Side-chain edits in a minibinder against an Anaerococcus DUF2922 protein

The target is a DUF2922 domain-containing protein from Anaerococcus.

Target sequence: MTKRLKLQFADDKGTKRMISIDNPKEGIDDAGVNQAMDEIIASEALATKDGKVSKKVKAYLENVETQEFNIR

Starting binder: SEKEKKELASEIAKRMLSLAKLGVEIEKEDEEEPLRPLRMAMKFAREQVKAGRKNAEKDAYNLLMKLFGGDIDMLKRILKELKALEKLAPPDNQ

Structure prediction before any mutation:
């Protein structure tokens, strides 16, 4: 099972940018995610074409499982 | 100072490669995304890790100095962002 953490941000005009993390730290909770996203915004290093990101839009984990079928 | 800029770029290069090994990526914002130097630097780091390059840290340092070497404040901002991302990634599994 492969897990990916997705963090979506937006600038003041609503243009979005996403960061993905493969195999995120186990035991991540809402407080830890919120704190990291707040720190990323405060850094002012992450931007879209329209400016620096200023808002948190969403954060979620994706779980990916693959099942191969026989094809003949 | 020039010494401080070099120290920041070296520290950022190390952290950027570590995050790249852990699968951190700044995703493209749309199909016609304009170039963004920080995303380009992280993409470069991921490509070096995937290729197993022995000189990846030195090459990342050189790229960071080329892209951001005139802007010590931006280097400081980038370092803050990388440290925040490290809180969500596991330790380097070296």
């Amino acid at each position: 099972m492969t897990k990916r953490l997705k963090l979506q941000f937006a600038d003041d005009k609503g243009t979005k940018r996403m960061i993905s993390i493969d195999n995120p730290k186990e035991g991540i909770d809402d407080a830890g995610v919120n704190q990291a996203m707040d720190e990323i915004i405060a850094s002012e290093a992450l931007a879209t074409k329209d400016g620096k990101v200023s808002k948190k839009v969403k954060a979620y984990l994706e779980n990916v499982e693959t099942q191969e079928f026989n094809i003949r | 100072s020039e010494k401080e800029k070099k120290e920041l770029a070296s520290e950022i290069a190390k952290r950027m490669l570590s995050l790249a090994k852990l699968g951190v990526e700044i995703e493209k914002e749309d199909e016609e995304e304009p170039l963004r130097p920080l995303r380009m630097a992280m993409k470069f780091a991921r490509e070096q890790v995937k290729a197993g390059r022995k000189n990846a840290e030195k090459d990342a340092y050189n790229l960071l100095m080329k892209l951001f070497g005139g802007d010590i404040d931006m280097l400081k901002r980038i370092l803050k962002e990388l440290k925040a991302l490290e809180k969500l990634a596991p330790p380097d599994n070296q």

Every structure and every change in binding here comes from computation, not measurement.

1. The first variant is Lys80→Ser + Ala84→Glu, in the binder's helix 4, where Lys80 touches target Ser43 and Ala84 lies against target Glu39. The binder bearing both edits is predicted to hold the target less well than the starting design, which remains the current lead. No reliable pose emerges. Repulsion between Glu84 and target Glu39 is plausible, but the two edits cannot be separated.

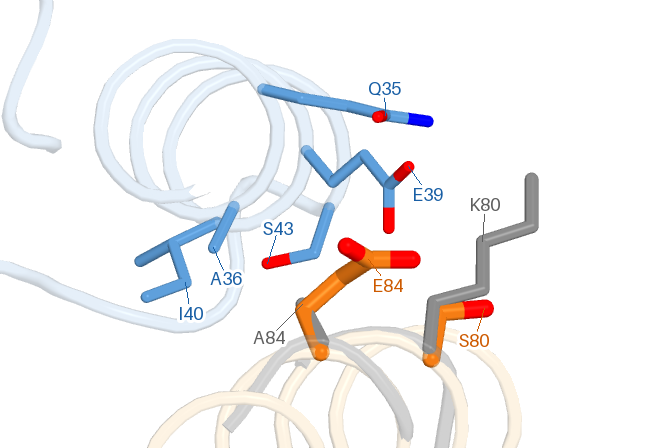
Lys80→Ser + Ala84→Glu laid onto the starting pose near target Glu39 and Ser43, with old side chains gray, new ones orange and target residues blue. Only one of the repeated predictions is pictured each time, with dashes for its possible hydrogen bonds; the description keeps to bonds found in a majority of the models.

2. Glu81→Phe replaces a helix 4 acid that rests against target Ile40 and Ala45. Per the model, it boosts affinity greatly, and this variant becomes the current lead. The ring keeps both neighbours and also reaches target Ile19 and Leu46. The likely reason is that a nonpolar patch now has a large nonpolar partner in place of a carboxylate that is costly to bury.

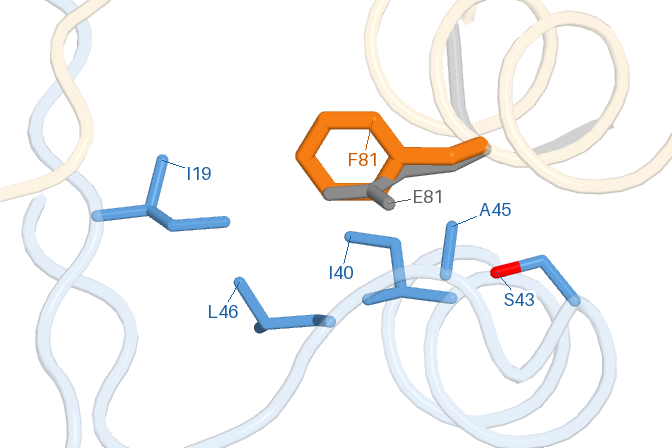
Glu81→Phe among target Ile19, Ile40, Ala45 and Leu46.

3. Arg77→Trp changes the residue one turn earlier, which runs along target Ser43, Glu44 and Ala45 and forms a salt bridge with Glu44. Owing to this edit, the modelled complex weakens sharply. Tryptophan keeps only the Ala45 contact, suggesting that bulk cannot replace arginine's flexible reach and charge.

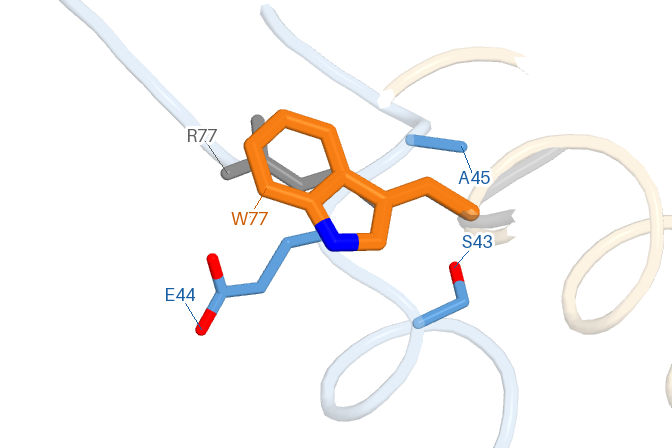
Arg77→Trp beside target Ser43, Glu44 and Ala45.

4. Leu85→Lys alters a helix 4 residue seated on target Ile19 and Ile40. Its predicted effect is a large drop in affinity. The lysine meets target Ile21 instead, the pose shifts, and binder Glu25 loses its backbone hydrogen bond to target Ser20. These isoleucines probably need a well-fitting, uncharged partner.

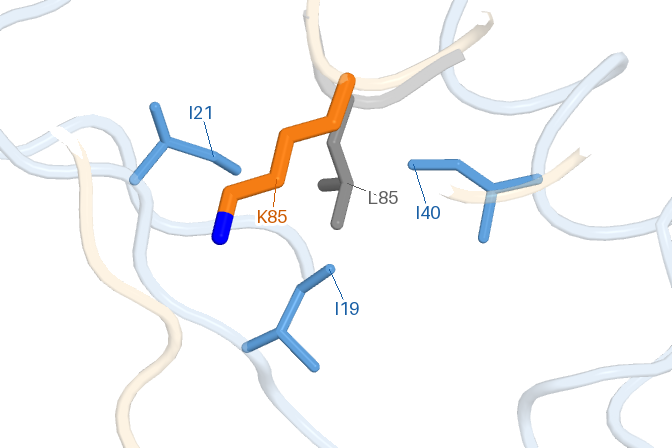
Leu85→Lys with target Ile19, Ile21 and Ile40.

5. Ala51→Arg falls in helix 2, at a position with no consistent target contact. This variant is expected to bind about as well as the current lead and is not kept. The arginine finds no lasting partner on the target either, presumably because it lies too far away.

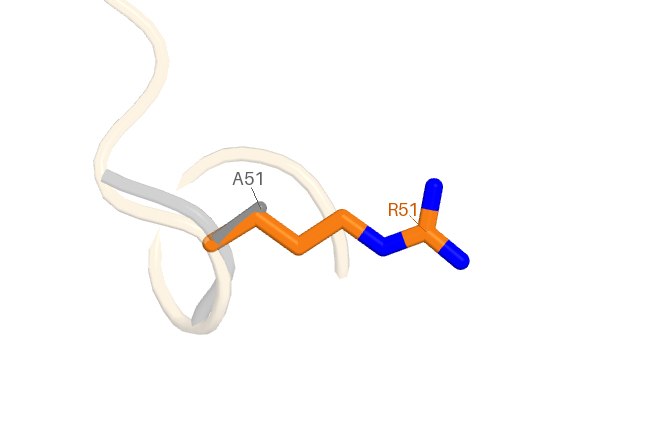
Ala51→Arg, with no target residue close enough to draw.

6. Leu85→Trp returns to the leucine on target Ile19 and Ile40. According to the model, it probably lowers affinity. Like lysine, tryptophan ends up against target Ile21, in a shifted pose that lacks the backbone bond from binder Glu25 to target Ser20. Being hydrophobic is evidently not enough, and leucine's size and shape seem to matter too.

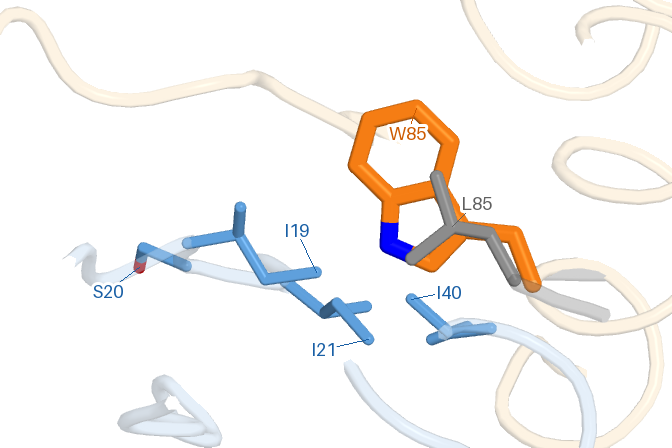
Leu85→Trp with target Ile19, Ser20, Ile21 and Ile40.

7. Ala84→Asn + Pro91→Tyr changes the alanine, which in the current lead touches target Glu39 and Ile40, and a loop proline with no regular partner. With these edits, the computed complex weakens greatly. Asn84 hydrogen-bonds to the backbone of target Glu39 but leaves Ile40, while Tyr91 stays unengaged. Crowding at position 84 is a reasonable suspect, though losing the proline may contribute.

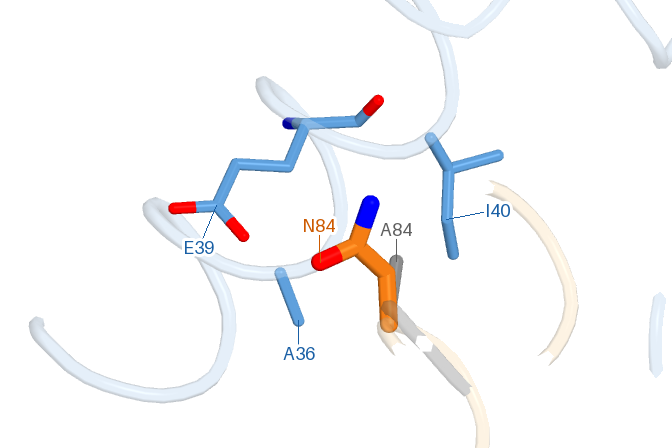
Ala84→Asn near target Ala36, Glu39 and Ile40.

8. Lys80→Asp reverses the charge of the residue touching target Ser43. Predicted affinity stays about the same, and the current lead stands. Aspartate still touches that serine, so charge seems to matter little here. This also hints that Ala84→Glu was the costly edit in the first variant.

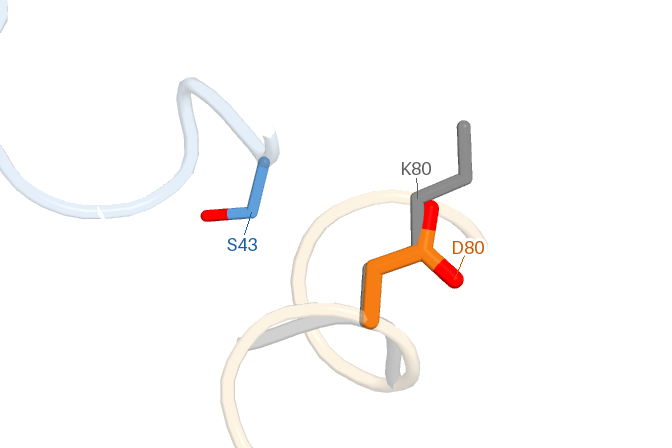
Lys80→Asp beside target Ser43.

9. Ala84→Asp edits only the alanine against target Glu39 and Ile40. The resulting binder is predicted to grip the target less well than the current lead. Asp84 loses the Ile40 contact and brings its charge close to Glu39, and binder Lys87 no longer leans on that glutamate. Repulsion probably compounds the problem of added size.

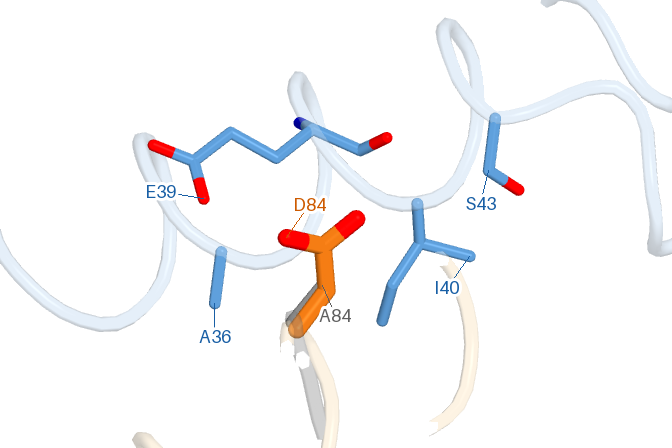
Ala84→Asp near target Ala36, Glu39, Ile40 and Ser43.

10. Ala84→Phe puts an aromatic ring at the same spot facing target Glu39 and Ile40. Per the model, affinity falls steeply. The pose is too uncertain to read contacts from. Since acidic, polar and aromatic replacements all appear in poorer variants, the simplest inference is that the target helix leaves room only for a small side chain.

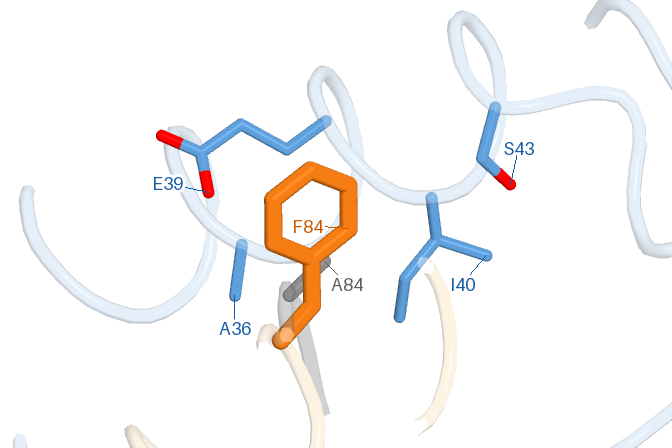
Ala84→Phe near target Ala36, Glu39, Ile40 and Ser43.

11. Arg36→Thr shortens a binder loop residue that touches target Thr48 and Lys49, hydrogen-bonds to the Thr48 backbone and lies close to target Arg17. Owing to the edit, the modelled complex strengthens, and the variant becomes the current lead. Thr36 only grazes target Ala47, and binder Glu29 loses its salt bridge to Arg17. Relief of repulsion from this basic patch may outweigh the lost interactions.

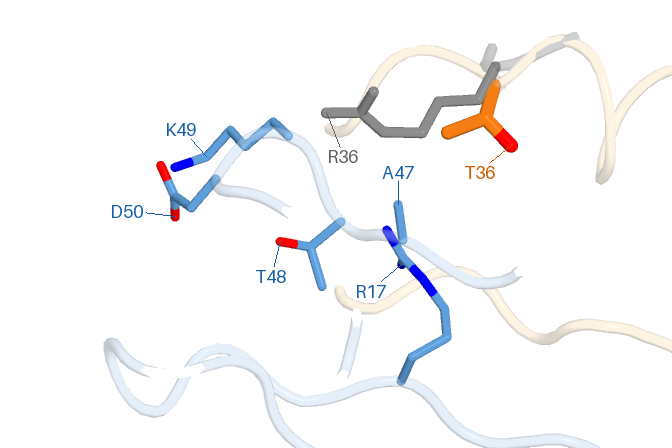
Arg36→Thr with target Arg17, Ala47, Thr48 and Lys49.

12. Leu88→Val trims a helix 4 residue that contacts target Leu5, Leu7, Ile21, Val33 and Ala36 and shares a backbone hydrogen bond with target Lys25. It leaves computed affinity essentially unchanged and is not carried forward. Valine retains just Leu5 and the backbone bond. The contacts do not explain why losing so much packing costs so little.

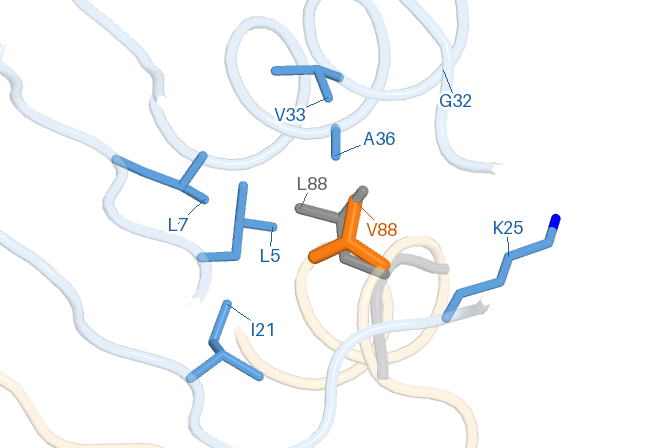
Leu88→Val among target Leu5, Leu7, Ile21, Lys25, Val33 and Ala36.

13. Glu27→Phe + Arg77→Thr edits both strand 1 and helix 4. Glu27 forms a salt bridge with target Lys6 and lies across Met18 and Ser20, while Arg77 follows target Ser43, Glu44 and Ala45. The binder bearing the pair is predicted to bind far worse than the current lead. Phe27 keeps Met18 and Ser20 but loses the salt bridge, and Thr77 reaches only Ala45. Either loss could matter, though the second echoes Arg77→Trp.

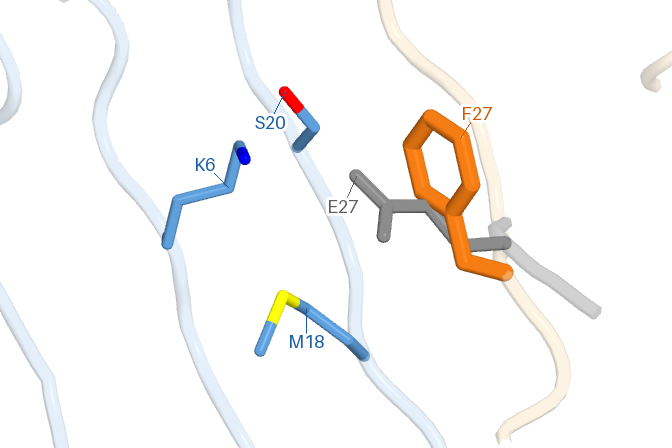
Glu27→Phe with target Lys6, Met18 and Ser20.

14. Arg39→Asp reverses a helix 2 charge that has no steady partner in the current lead, though it sat near target Arg17 at the start. The model indicates that it probably boosts affinity, and the edit is kept. Asp39 forms a salt bridge with Arg17, and binder Glu33 gains contact with target Lys49. As with Arg36→Thr, making this region less positive seems to suit the target.

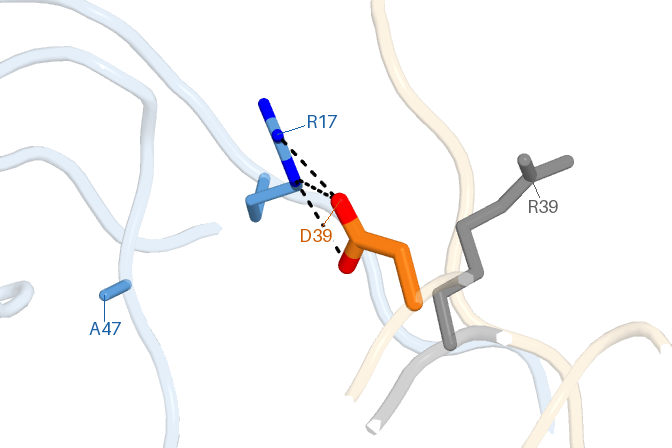
Arg39→Asp near target Arg17 and Ala47.

15. Glu33→Asp shortens a loop acid that pairs with target Arg17, touches target Lys49 and hydrogen-bonds to its backbone. The predicted complex stays about as stable as before, so Glu33 remains. Aspartate preserves these interactions and adds a contact with target Thr15, suggesting that either length of acid serves.

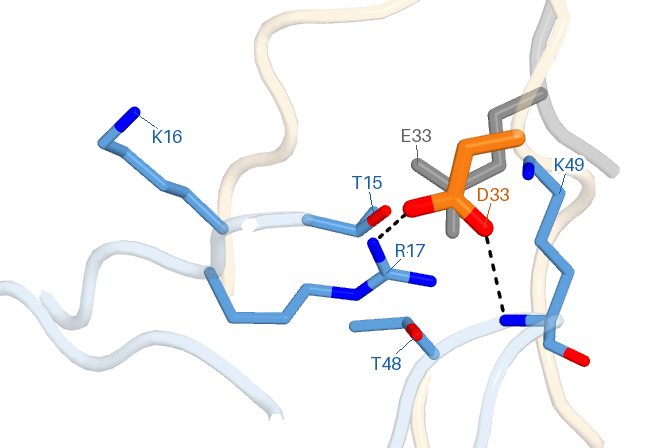
Glu33→Asp with target Thr15, Arg17 and Lys49.

16. Leu22→Lys + Lys80→Tyr changes a helix 1 leucine that brushes target Asp22 and Asn23, along with the lysine on target Ser43. Together the edits raise predicted affinity, and both join the current lead. Lys22 makes a backbone-to-backbone hydrogen bond with target Asp22, while Tyr80 spreads over target Glu39, Ala42 and Ser43. The gain could come from the new bond, the ring's broader coverage or both.

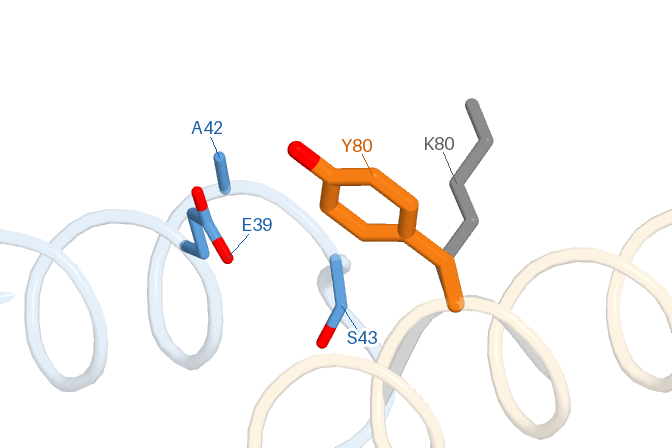
Lys80→Tyr beside target Glu39, Ala42 and Ser43.

17. Arg46→Ile + Phe81→Val replaces a helix 2 arginine at the fringe of target Asp22 and the ring lying on target Ile19, Ile40 and Ala45. This variant is expected to hold the target less well than the current lead. Ile46 has no persistent contact, and Val81 misses Ile19 and only skims Ile40, Ser43 and Ala45. An underfilled nonpolar patch is the likely cause, although neither edit is tested alone.

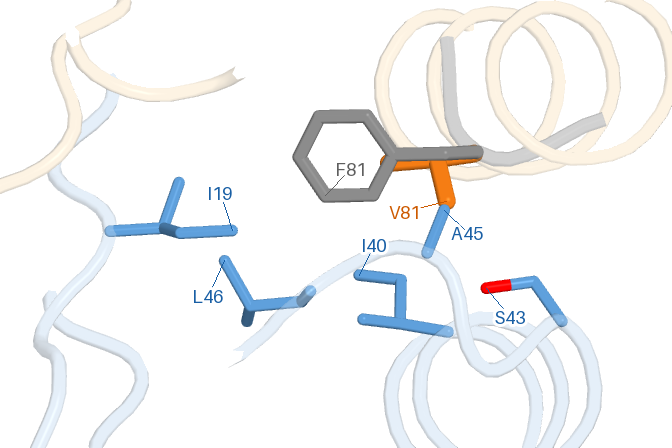
Phe81→Val among target Ile19, Ile40, Ser43 and Ala45.

18. Ile26→Leu moves the branch point of a strand 1 side chain that touches target Arg17 and Leu46. Per the model, it probably lowers affinity, and the current lead stands. Leucine contacts target Ile19 instead, binder Glu27 loses its hydrogen bond to target Ser20, and binder Glu33 loses its salt bridge to Arg17. Isoleucine's β-branched shape may help position the strand and the loop that follows.

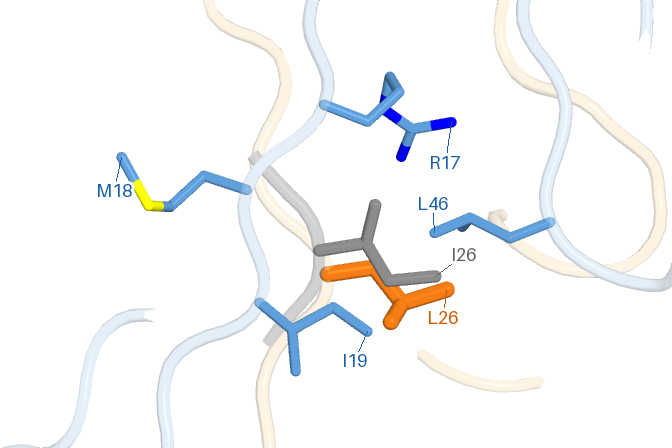
Ile26→Leu with target Arg17, Met18, Ile19 and Leu46.

The best design overall is variant 16, which carries Leu22→Lys + Arg36→Thr + Arg39→Asp + Lys80→Tyr + Glu81→Phe and is predicted to bind far better than the start, with a confidently modelled interface.

Final binder: SEKEKKELASEIAKRMLSLAKKGVEIEKEDEEEPLTPLDMAMKFAREQVKAGRKNAEKDAYNLLMKLFGGDIDMLKRILYFLKALEKLAPPDNQ

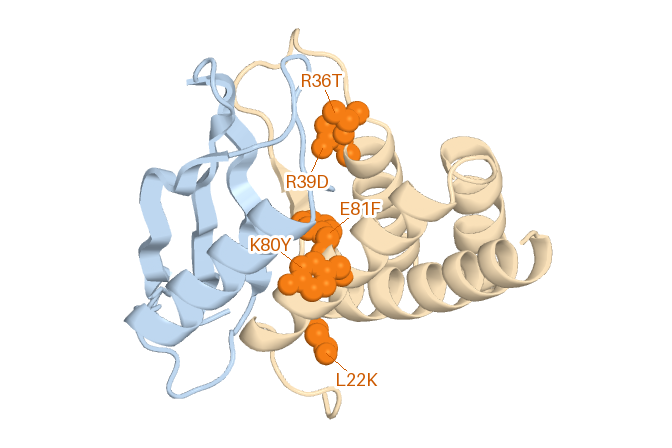
The whole final complex, with the target pale blue, the binder pale orange and side chains that differ from the start as orange spheres.

Against this target, the predictions favor a closely fitted nonpolar face on binder helix 4, with phenylalanine at 81 and leucine at 85 covering target Ile19 and Ile40, and a small alanine at 84. Beside them, arginine at 77 reaches target Glu44. Positions 80 and 88 are more forgiving, and Tyr80 is favored at least in combination with Lys22.

Binder strand 1 pairs through its backbone with target Met18 and Ser20, and the best model keeps isoleucine at 26 and a glutamate at 27 facing target Lys6. Around target Arg17 and Lys49, the predictions prefer acids at binder positions 33 and 39 and a small neutral residue at 36. They argue against arginines near that basic patch, larger residues at 84, lysine or tryptophan at 85, an acid or probably a short side chain at 81, and giving up Arg77.